The target is a ketosteroid isomerase-like protein from Longispora, or possibly one domain of it: MSDILETIDTLYAALDARDGDAMAACYHPEARFRDPLFDLRGAEIGAMWRMLTSRSEDLRAEVSDIRVTGDTKALAHWTARYTFGQRPVVNEVRAAYRFADDARIIDHVDAFDLTYWAGQALGGIPALVTRMPGGAGLLRRKVRRQLDAHMAQSGE

The starting binder is an antibody Fv: VH: QVQLVQSGSELKKPGASVKVSCKASGYNFKRYFMNWVRQAPGQGLEWMGWIIPGIEYPTYAQGFTGRFVFSLDTSVSTAYLQISSLKAEDTAVYYCARQPLVRYKNIDTVRGMDVWGQGTTVTVSS VL: DIQMTQSPSTLSASVGDRVTITCRASQSIRDELAWYQQKPGKAPKLLIYKASTLLSGVPSRFSGSGSGTEFTLTISSLQPDDFATYYCQQSNSRPWTFGQGTKLEIK

This is the structural model for those sequences.
Amino acid sequence: MSDILETIDTLYAALDARDGDAMAACYHPEARFRDPLFDLRGAEIGAMWRMLTSRSEDLRAEVSDIRVTGDTKALAHWTARYTFGQRPVVNEVRAAYRFADDARIIDHVDAFDLTYWAGQALGGIPALVTRMPGGAGLLRRKVRRQLDAHMAQSGE
Amino acid sequence: QVQLVQSGSELKKPGASVKVSCKASGYNFKRYFMNWVRQAPGQGLEWMGWIIPGIEYPTYAQGFTGRFVFSLDTSVSTAYLQISSLKAEDTAVYYCARQPLVRYKNIDTVRGMDVWGQGTTVTVSS
Amino acid sequence: DIQMTQSPSTLSASVGDRVTITCRASQSIRDELAWYQQKPGKAPKLLIYKASTLLSGVPSRFSGSGSGTEFTLTISSLQPDDFATYYCQQSNSRPWTFGQGTKLEIK
């Protein structure tokens, strides 16, 4: 059934429109999301997307190379283009998904080059720190604190 | 043949409700946003919001978060706009309009409402 | 909300004329602008998206240009079928917003 392809299409159309609520609706309530910056479950996933989409005035997304790799699994590539502070960012992301019976995402792993992203978004010194032991962990803790603050402020 | 066919005009009294239908044909209903657009008499166009058929998720513009409800019946490729507690100011032509969901790399996807319904006139008067 | 302002509000022209309609956004919308044509009693028709991309089937006398906050729709040689109201619309930031319209009338 091609319902999982429709879910992938919907997810990135919602991201491109910066519609965090529509993105959240693509996930199963018990879903897990992981990338270099976040490891999230359930309602935290929607909160993260709402936070990111609400903070951007210029984010655009495109999806490509969608491949079904099993009955309930798929891969894709997607690109995000946005401004972080005053810095332009182009993030190339490889994604893997597993889907529930209703074609909602139940497991989502994004992979991208954290050091390259940090160089674009934060600058050369933060990029170097991400290559050191424990450096990525510092950044993950910082972004987790931002998400926790967002959730507390929004009542999520 | 791609088309959107809306239900006929409605004459209503204040306080009543109306449900406008928009039946899609000739394309994959789940691959397009369904937008709703309002045009009051002698006025311009106003985006009311959209619904995403694949996940049946409505998004409303701020002025339309109360009495306006978007819904779907995907088994017959039909979108609905329901307006409750009708007011005289709701008098308008209501359009449905599709818009492609996704841009793939190296494929030029239309970024606009490329097919419109014929419009449904809702008149609210005492 | 991003405000879209069209000028002129009304434009009188003759068949064969080159006409230009301007649309200004209250903040940058990059290239996320569409142009629609609407005739009385009819639904709008999409002409142009992404500021300058002509929808398949739209006559080549229509063209669009601009980016950021200033955009133009040009009809290089006006035809009788072109007398209508034209709207610009941004899709950079929700809610999507339309210009107030430009009525193109026969002189």

The site spans a helical face, where acidic Glu6, Asp9, Asp16 and Asp21 surround small residues such as Thr10, Ala13 and Ala22, and a strand running from Arg60 to Ile66. Nearby loops carry Arg18, Asp19 and Asp58. Antibody residues are labelled heavy-chain or light-chain and numbered sequentially along each chain; unlabelled residues are the target's. All structures and binding effects here are computed, not measured.

The first design makes heavy-chain R31T in CDR-H1, where the arginine forms a salt bridge with Asp9. Predicted binding is worse than that of the starting design. Threonine holds no steady contact, probably because it is short and uncharged.

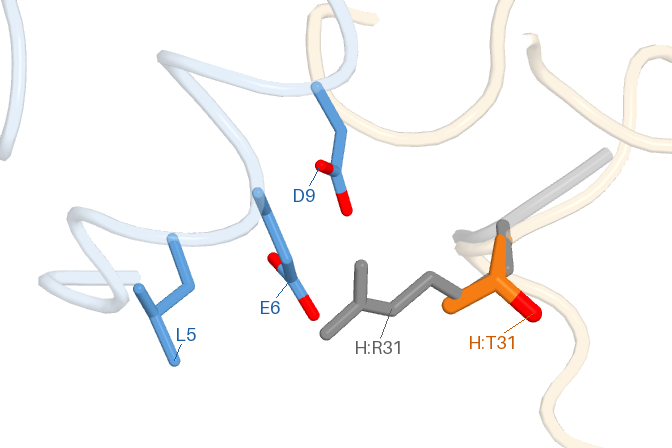
Heavy-chain R31T near Leu5, Glu6 and Asp9, with the old side chain gray, the new one orange and target residues blue. Dashes in these pictures mark polar contacts in a single prediction; the text goes by what most predictions agree on, which may be fewer bonds.

Heavy-chain R103K changes a CDR-H3 arginine that only grazes Glu62 and Val63. Introduce it and the prediction is a large decline in binding, with no reliable pose. The charge is preserved, and the arginine's slight contacts do not explain the loss.

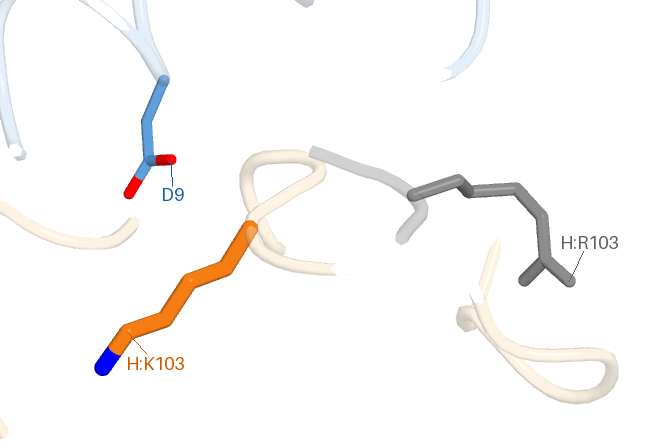
Heavy-chain R103K, overlaid on the earlier pose, near Asp9.

Heavy-chain Y104I replaces a CDR-H3 tyrosine that hydrogen-bonds to Asp9 and rests against Val63. Predicted affinity is lower than at the start. Isoleucine merely brushes Glu62 and Val63, suggesting that it lacks the ring's reach.

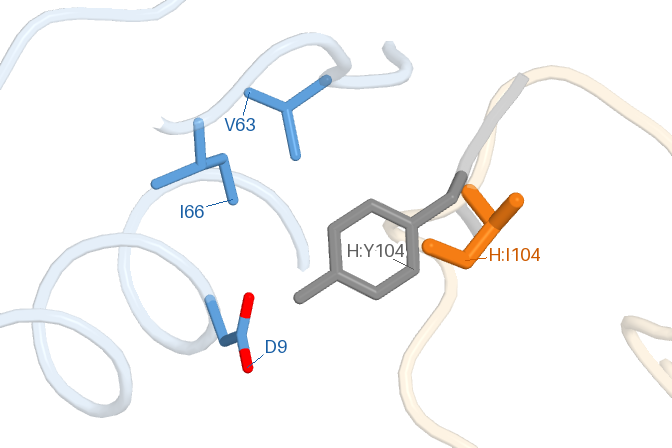
Heavy-chain Y104I with Asp9, Val63 and Ile66.

The next design combines heavy-chain Y57R and K105D with light-chain R30G. Heavy-chain Tyr57 lies on Asp21, Ala22 and Ala25; heavy-chain Lys105 bonds backbone to backbone with Val63 and pairs with Glu92; light-chain Arg30 contacts Asp58 and Arg60. The combination renders the binder far less potent in the prediction, and its placement is uncertain. An aspartate facing Glu92 could be repelled, but no single substitution can be blamed.

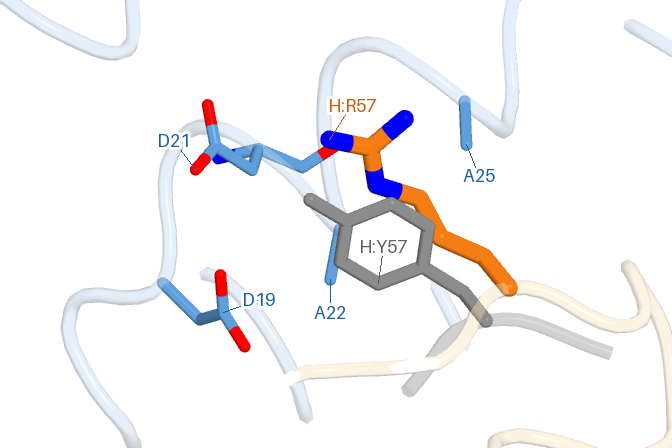
Heavy-chain Y57R with Asp19, Asp21, Ala22 and Ala25.

Light-chain E32K reverses the charge of a CDR-L1 glutamate that forms a salt bridge with Arg60. Modelled binding is far worse than that of the starting design, and no dependable pose emerges. An attraction has probably become a repulsion.

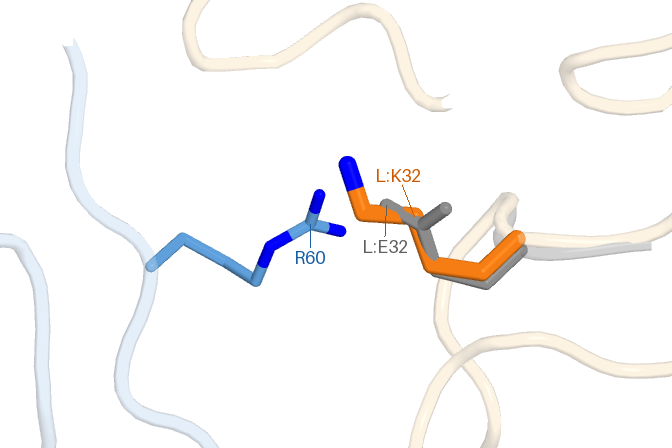
Light-chain E32K, overlaid on the earlier pose, beside Arg60.

Heavy-chain K105T alters the CDR-H3 lysine that binds the Val63 backbone and pairs with Glu92. With it comes a predicted decline in binding and an uncertain pose. Threonine, like aspartate, cannot form that salt bridge, so a long positive side chain seems useful here.

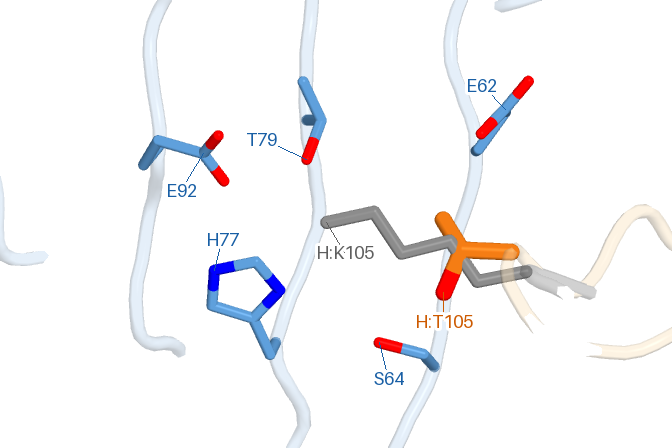
Heavy-chain K105T with Glu62, Ser64, Thr79 and Glu92.

Heavy-chain G54M adds a side chain in CDR-H2, where glycine has no steady contact. Predicted affinity is higher, and this becomes the best design so far. Methionine settles against Asp3 and Glu6, probably covering unused surface. Heavy-chain Asn28 also gains a hydrogen bond to Glu6, heavy-chain Lys30 a salt bridge with Asp3, and heavy-chain Ile55 contact with Ala25.

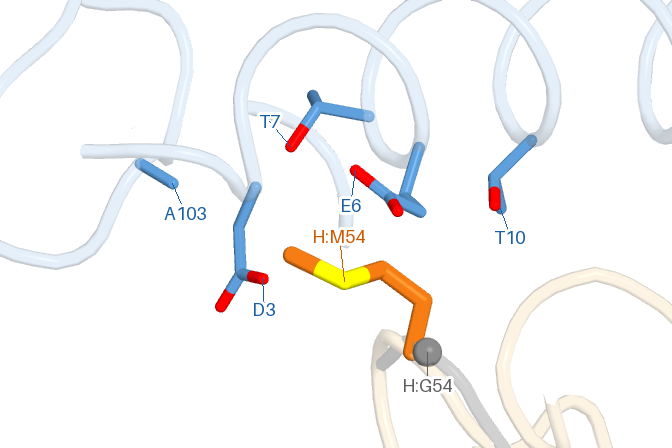
Heavy-chain G54M with Asp3, Glu6, Thr7 and Thr10.

Heavy-chain Y104W enlarges the ring that rests on Val63. It renders the binder far less potent in the model, with no trustworthy pose. The contacts give no reason, and the result speaks only for tryptophan in this particular background.

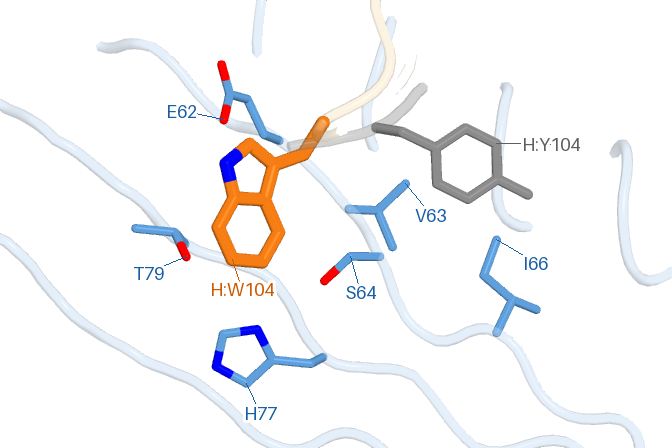
Heavy-chain Y104W with Glu62, Val63, Ser64 and Ile66.

Heavy-chain Y57H, V102N and R103E come together. The tyrosine lies on Asp21 and Ala22, the valine skims Asp9, Ala13 and Ala61, and the arginine bonds to the Val63 backbone. Predicted binding is far worse than that of the best design so far, and the pose is unresolved. A glutamate near Glu62 is a plausible cause, though it is not isolated.

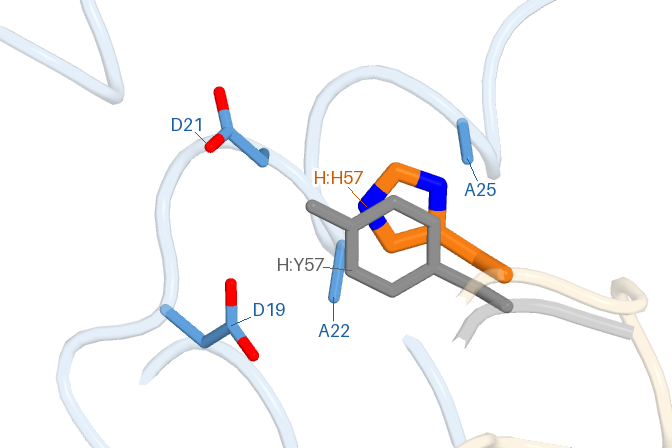
Heavy-chain Y57H with Asp19, Asp21, Ala22 and Ala25.

Heavy-chain Y57K replaces that same CDR-H2 tyrosine over Asp21 and Ala22. Introduce it and you get a predicted improvement in binding, so it is kept alongside heavy-chain G54M. Lysine covers the same residues, while heavy-chain Ile55 loses contact with Cys26. Positive charge may suit the neighborhood of Asp19 and Asp21, although this model shows no new salt bridge.

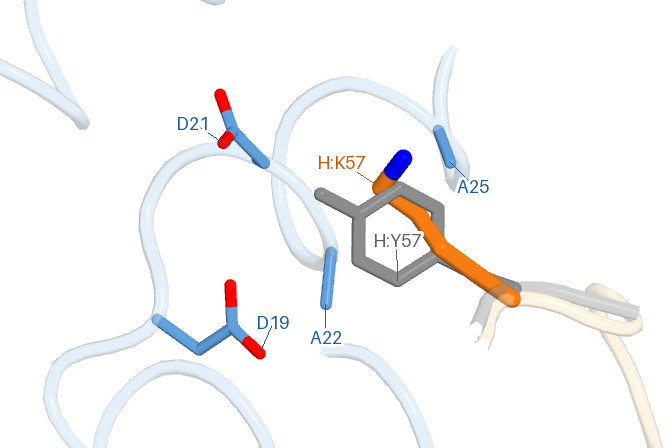
Heavy-chain Y57K with Asp19, Asp21, Ala22 and Ala25.

Heavy-chain L101K and Y104F are joined by light-chain R30M. The leucine sits on Ala13, the tyrosine touches Asp9 and Val63, and the arginine engages Asp58, close to the like charges of Arg18 and Arg60. Computed affinity is far lower than that of the best design so far. The new lysine bonds to Glu6 and Thr10, phenylalanine shifts to Ile66, and methionine meets Arg60. Heavy-chain Lys30 and Arg31 lose their bridges to Asp3 and Asp9. The interface appears to rearrange, with new bonds failing to repay the old.

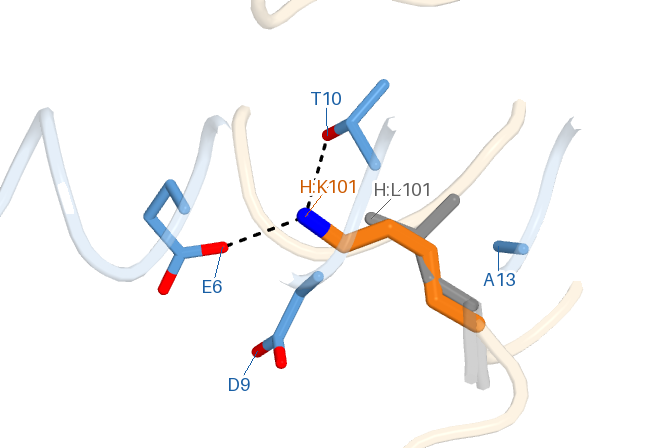
Heavy-chain L101K with Glu6, Asp9, Thr10 and Ala13.

Light-chain N92F changes a CDR-L3 asparagine whose backbone hydrogen-bonds to Arg18. It renders the binder more potent in the prediction and is carried forward. The backbone bond survives, the ring lies against Asp58, and light-chain Ser91 gains a backbone bond to Arg60. The benefit likely comes from adding surface without sacrificing a bond.

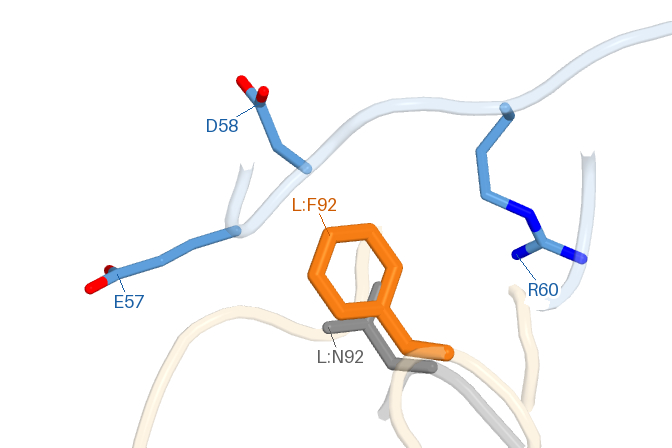
Light-chain N92F with Glu57, Asp58 and Arg60.

The next design makes heavy-chain M54E, R103I and Y104N. The methionine touches Asp3 and Glu6, the arginine now forms salt bridges with Asp16 and Glu62, and the tyrosine contacts Asp9 and Val63. Predicted binding is far worse than that of the best design so far. The new glutamate faces the like charge of Glu6, isoleucine keeps the Val63 backbone bond but no salt bridges, and asparagine hardly reaches the strand. Each could contribute.

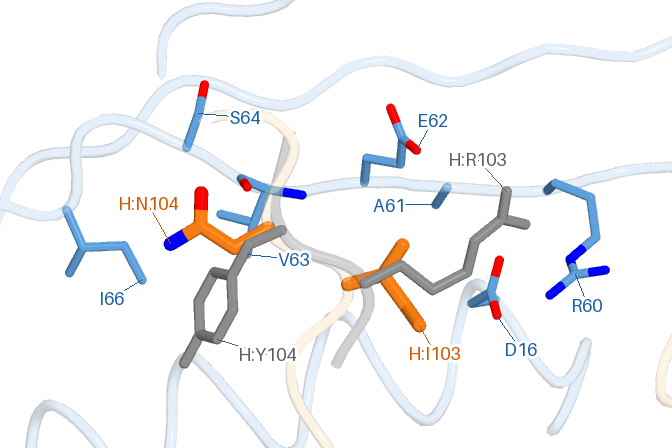
Heavy-chain R103I and Y104N with Asp16 and the strand from Arg60 to Ile66.

Heavy-chain K57R and R103A accompany light-chain R30L. The lysine lies on Asp21 and Ala22, heavy-chain Arg103 pairs with Asp16 and Glu62, and light-chain Arg30 pairs with Asp58. Together they bring a predicted decline in binding. The new arginine bridges to Asp19 and Asp21, but alanine keeps only the Val63 backbone bond and leucine has no lasting contact. The losses, including heavy-chain Thr59's bond to Asp19, apparently outweigh the gains.

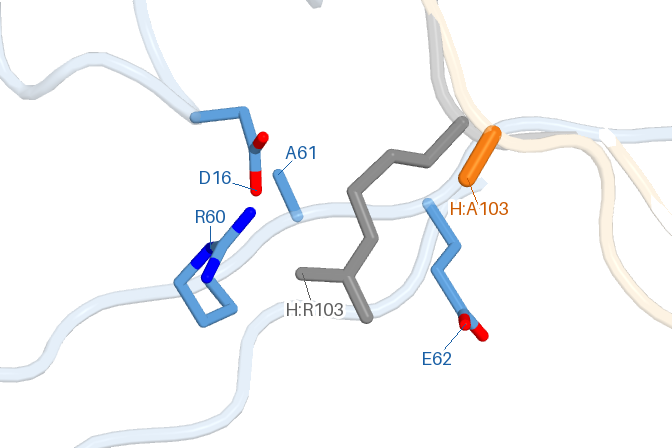
Heavy-chain R103A with Asp16, Arg60, Ala61 and Glu62.

Heavy-chain Y104W and I107R are combined with light-chain W96Y. The tyrosine contacts Asp9 and Val63, while the other two original residues have no steady target contact. Predicted affinity is higher than that of the best design so far, and all three are kept. The new tryptophan spreads along Val63, Ser64, Asp65 and Ile66, and heavy-chain Lys105 gains Ser64 and Thr79. Heavy-chain Arg107 makes no steady contact, and light-chain Tyr96 just brushes Ala17. Since heavy-chain Y104W fared badly on its own earlier, its value seems to depend on these companions or on the intervening substitutions.

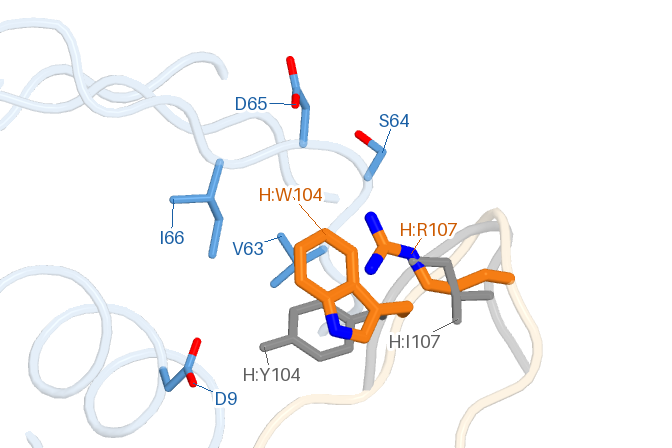
Heavy-chain Y104W and I107R with Asp9, Val63, Ser64, Asp65 and Ile66.

Light-chain R94G removes a CDR-L3 arginine that pairs with Asp19 and hydrogen-bonds to the backbone of Ala17 and Arg18. It leaves the binder about as potent in the model and is not kept. Glycine makes no steady contact, so those bonds may be worth little, perhaps because water competes for them.

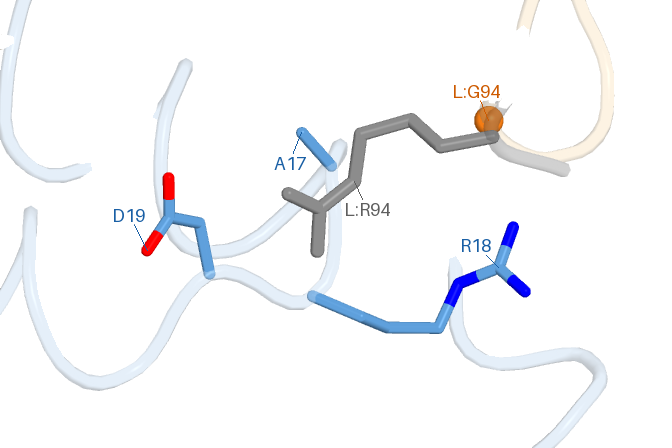
Light-chain R94G with Ala17, Arg18 and Asp19.

Heavy-chain V102I lengthens a CDR-H3 valine lying against Asp9 and Val63. Predicted binding is on par with that of the best design so far, and valine stays. Isoleucine touches the same residues, so its extra carbon seems to add little.

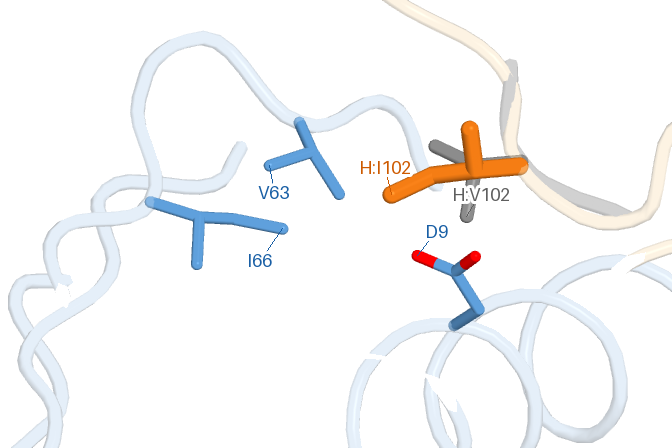
Heavy-chain V102I with Asp9, Val63 and Ile66.

The best design overall carries heavy-chain G54M, Y57K, Y104W and I107R with light-chain N92F and W96Y. It is predicted to bind far better than the start, with a confidently modelled interface: VH: QVQLVQSGSELKKPGASVKVSCKASGYNFKRYFMNWVRQAPGQGLEWMGWIIPMIEKPTYAQGFTGRFVFSLDTSVSTAYLQISSLKAEDTAVYYCARQPLVRWKNRDTVRGMDVWGQGTTVTVSS VL: DIQMTQSPSTLSASVGDRVTITCRASQSIRDELAWYQQKPGKAPKLLIYKASTLLSGVPSRFSGSGSGTEFTLTISSLQPDDFATYYCQQSFSRPYTFGQGTKLEIK

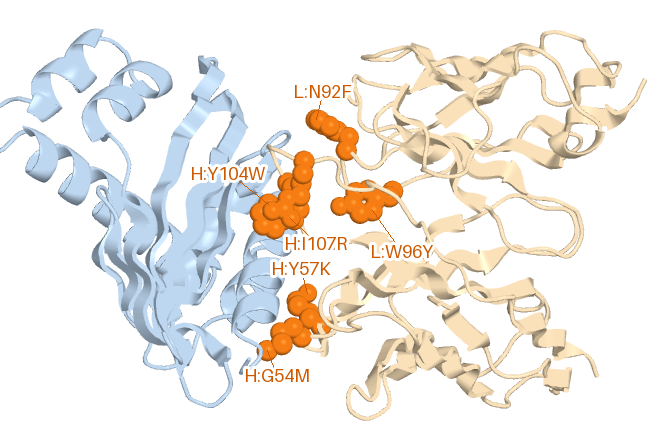
The final complex, with the target pale blue, the binder pale orange and side chains that differ from the start as orange spheres.

The predictions favor a binder that answers this target's charges: arginine at heavy-chain 31 for Asp9, arginine at heavy-chain 103 for Asp16 and Glu62, lysine at heavy-chain 105 for Glu92, and glutamate at light-chain 32 for Arg60. Lysine also suits heavy-chain 57, beside Asp19 and Asp21. They favor added nonpolar surface as well, with methionine at heavy-chain 54 over Asp3 and Glu6 and phenylalanine at light-chain 92 over Asp58. CDR-H3 holds the strand through backbone bonds to Val63 and an aromatic ring at heavy-chain 104, either tyrosine or, in the final background, tryptophan.

The predictions argue against reversing or removing the charges at heavy-chain 31 and 105 or light-chain 32, and against even lysine at heavy-chain 103. Acidic residues facing the target's acids appear only in poorer combinations, as does the loss of light-chain Arg30. Light-chain 94 tolerates glycine, and heavy-chain 102 accepts either valine or isoleucine.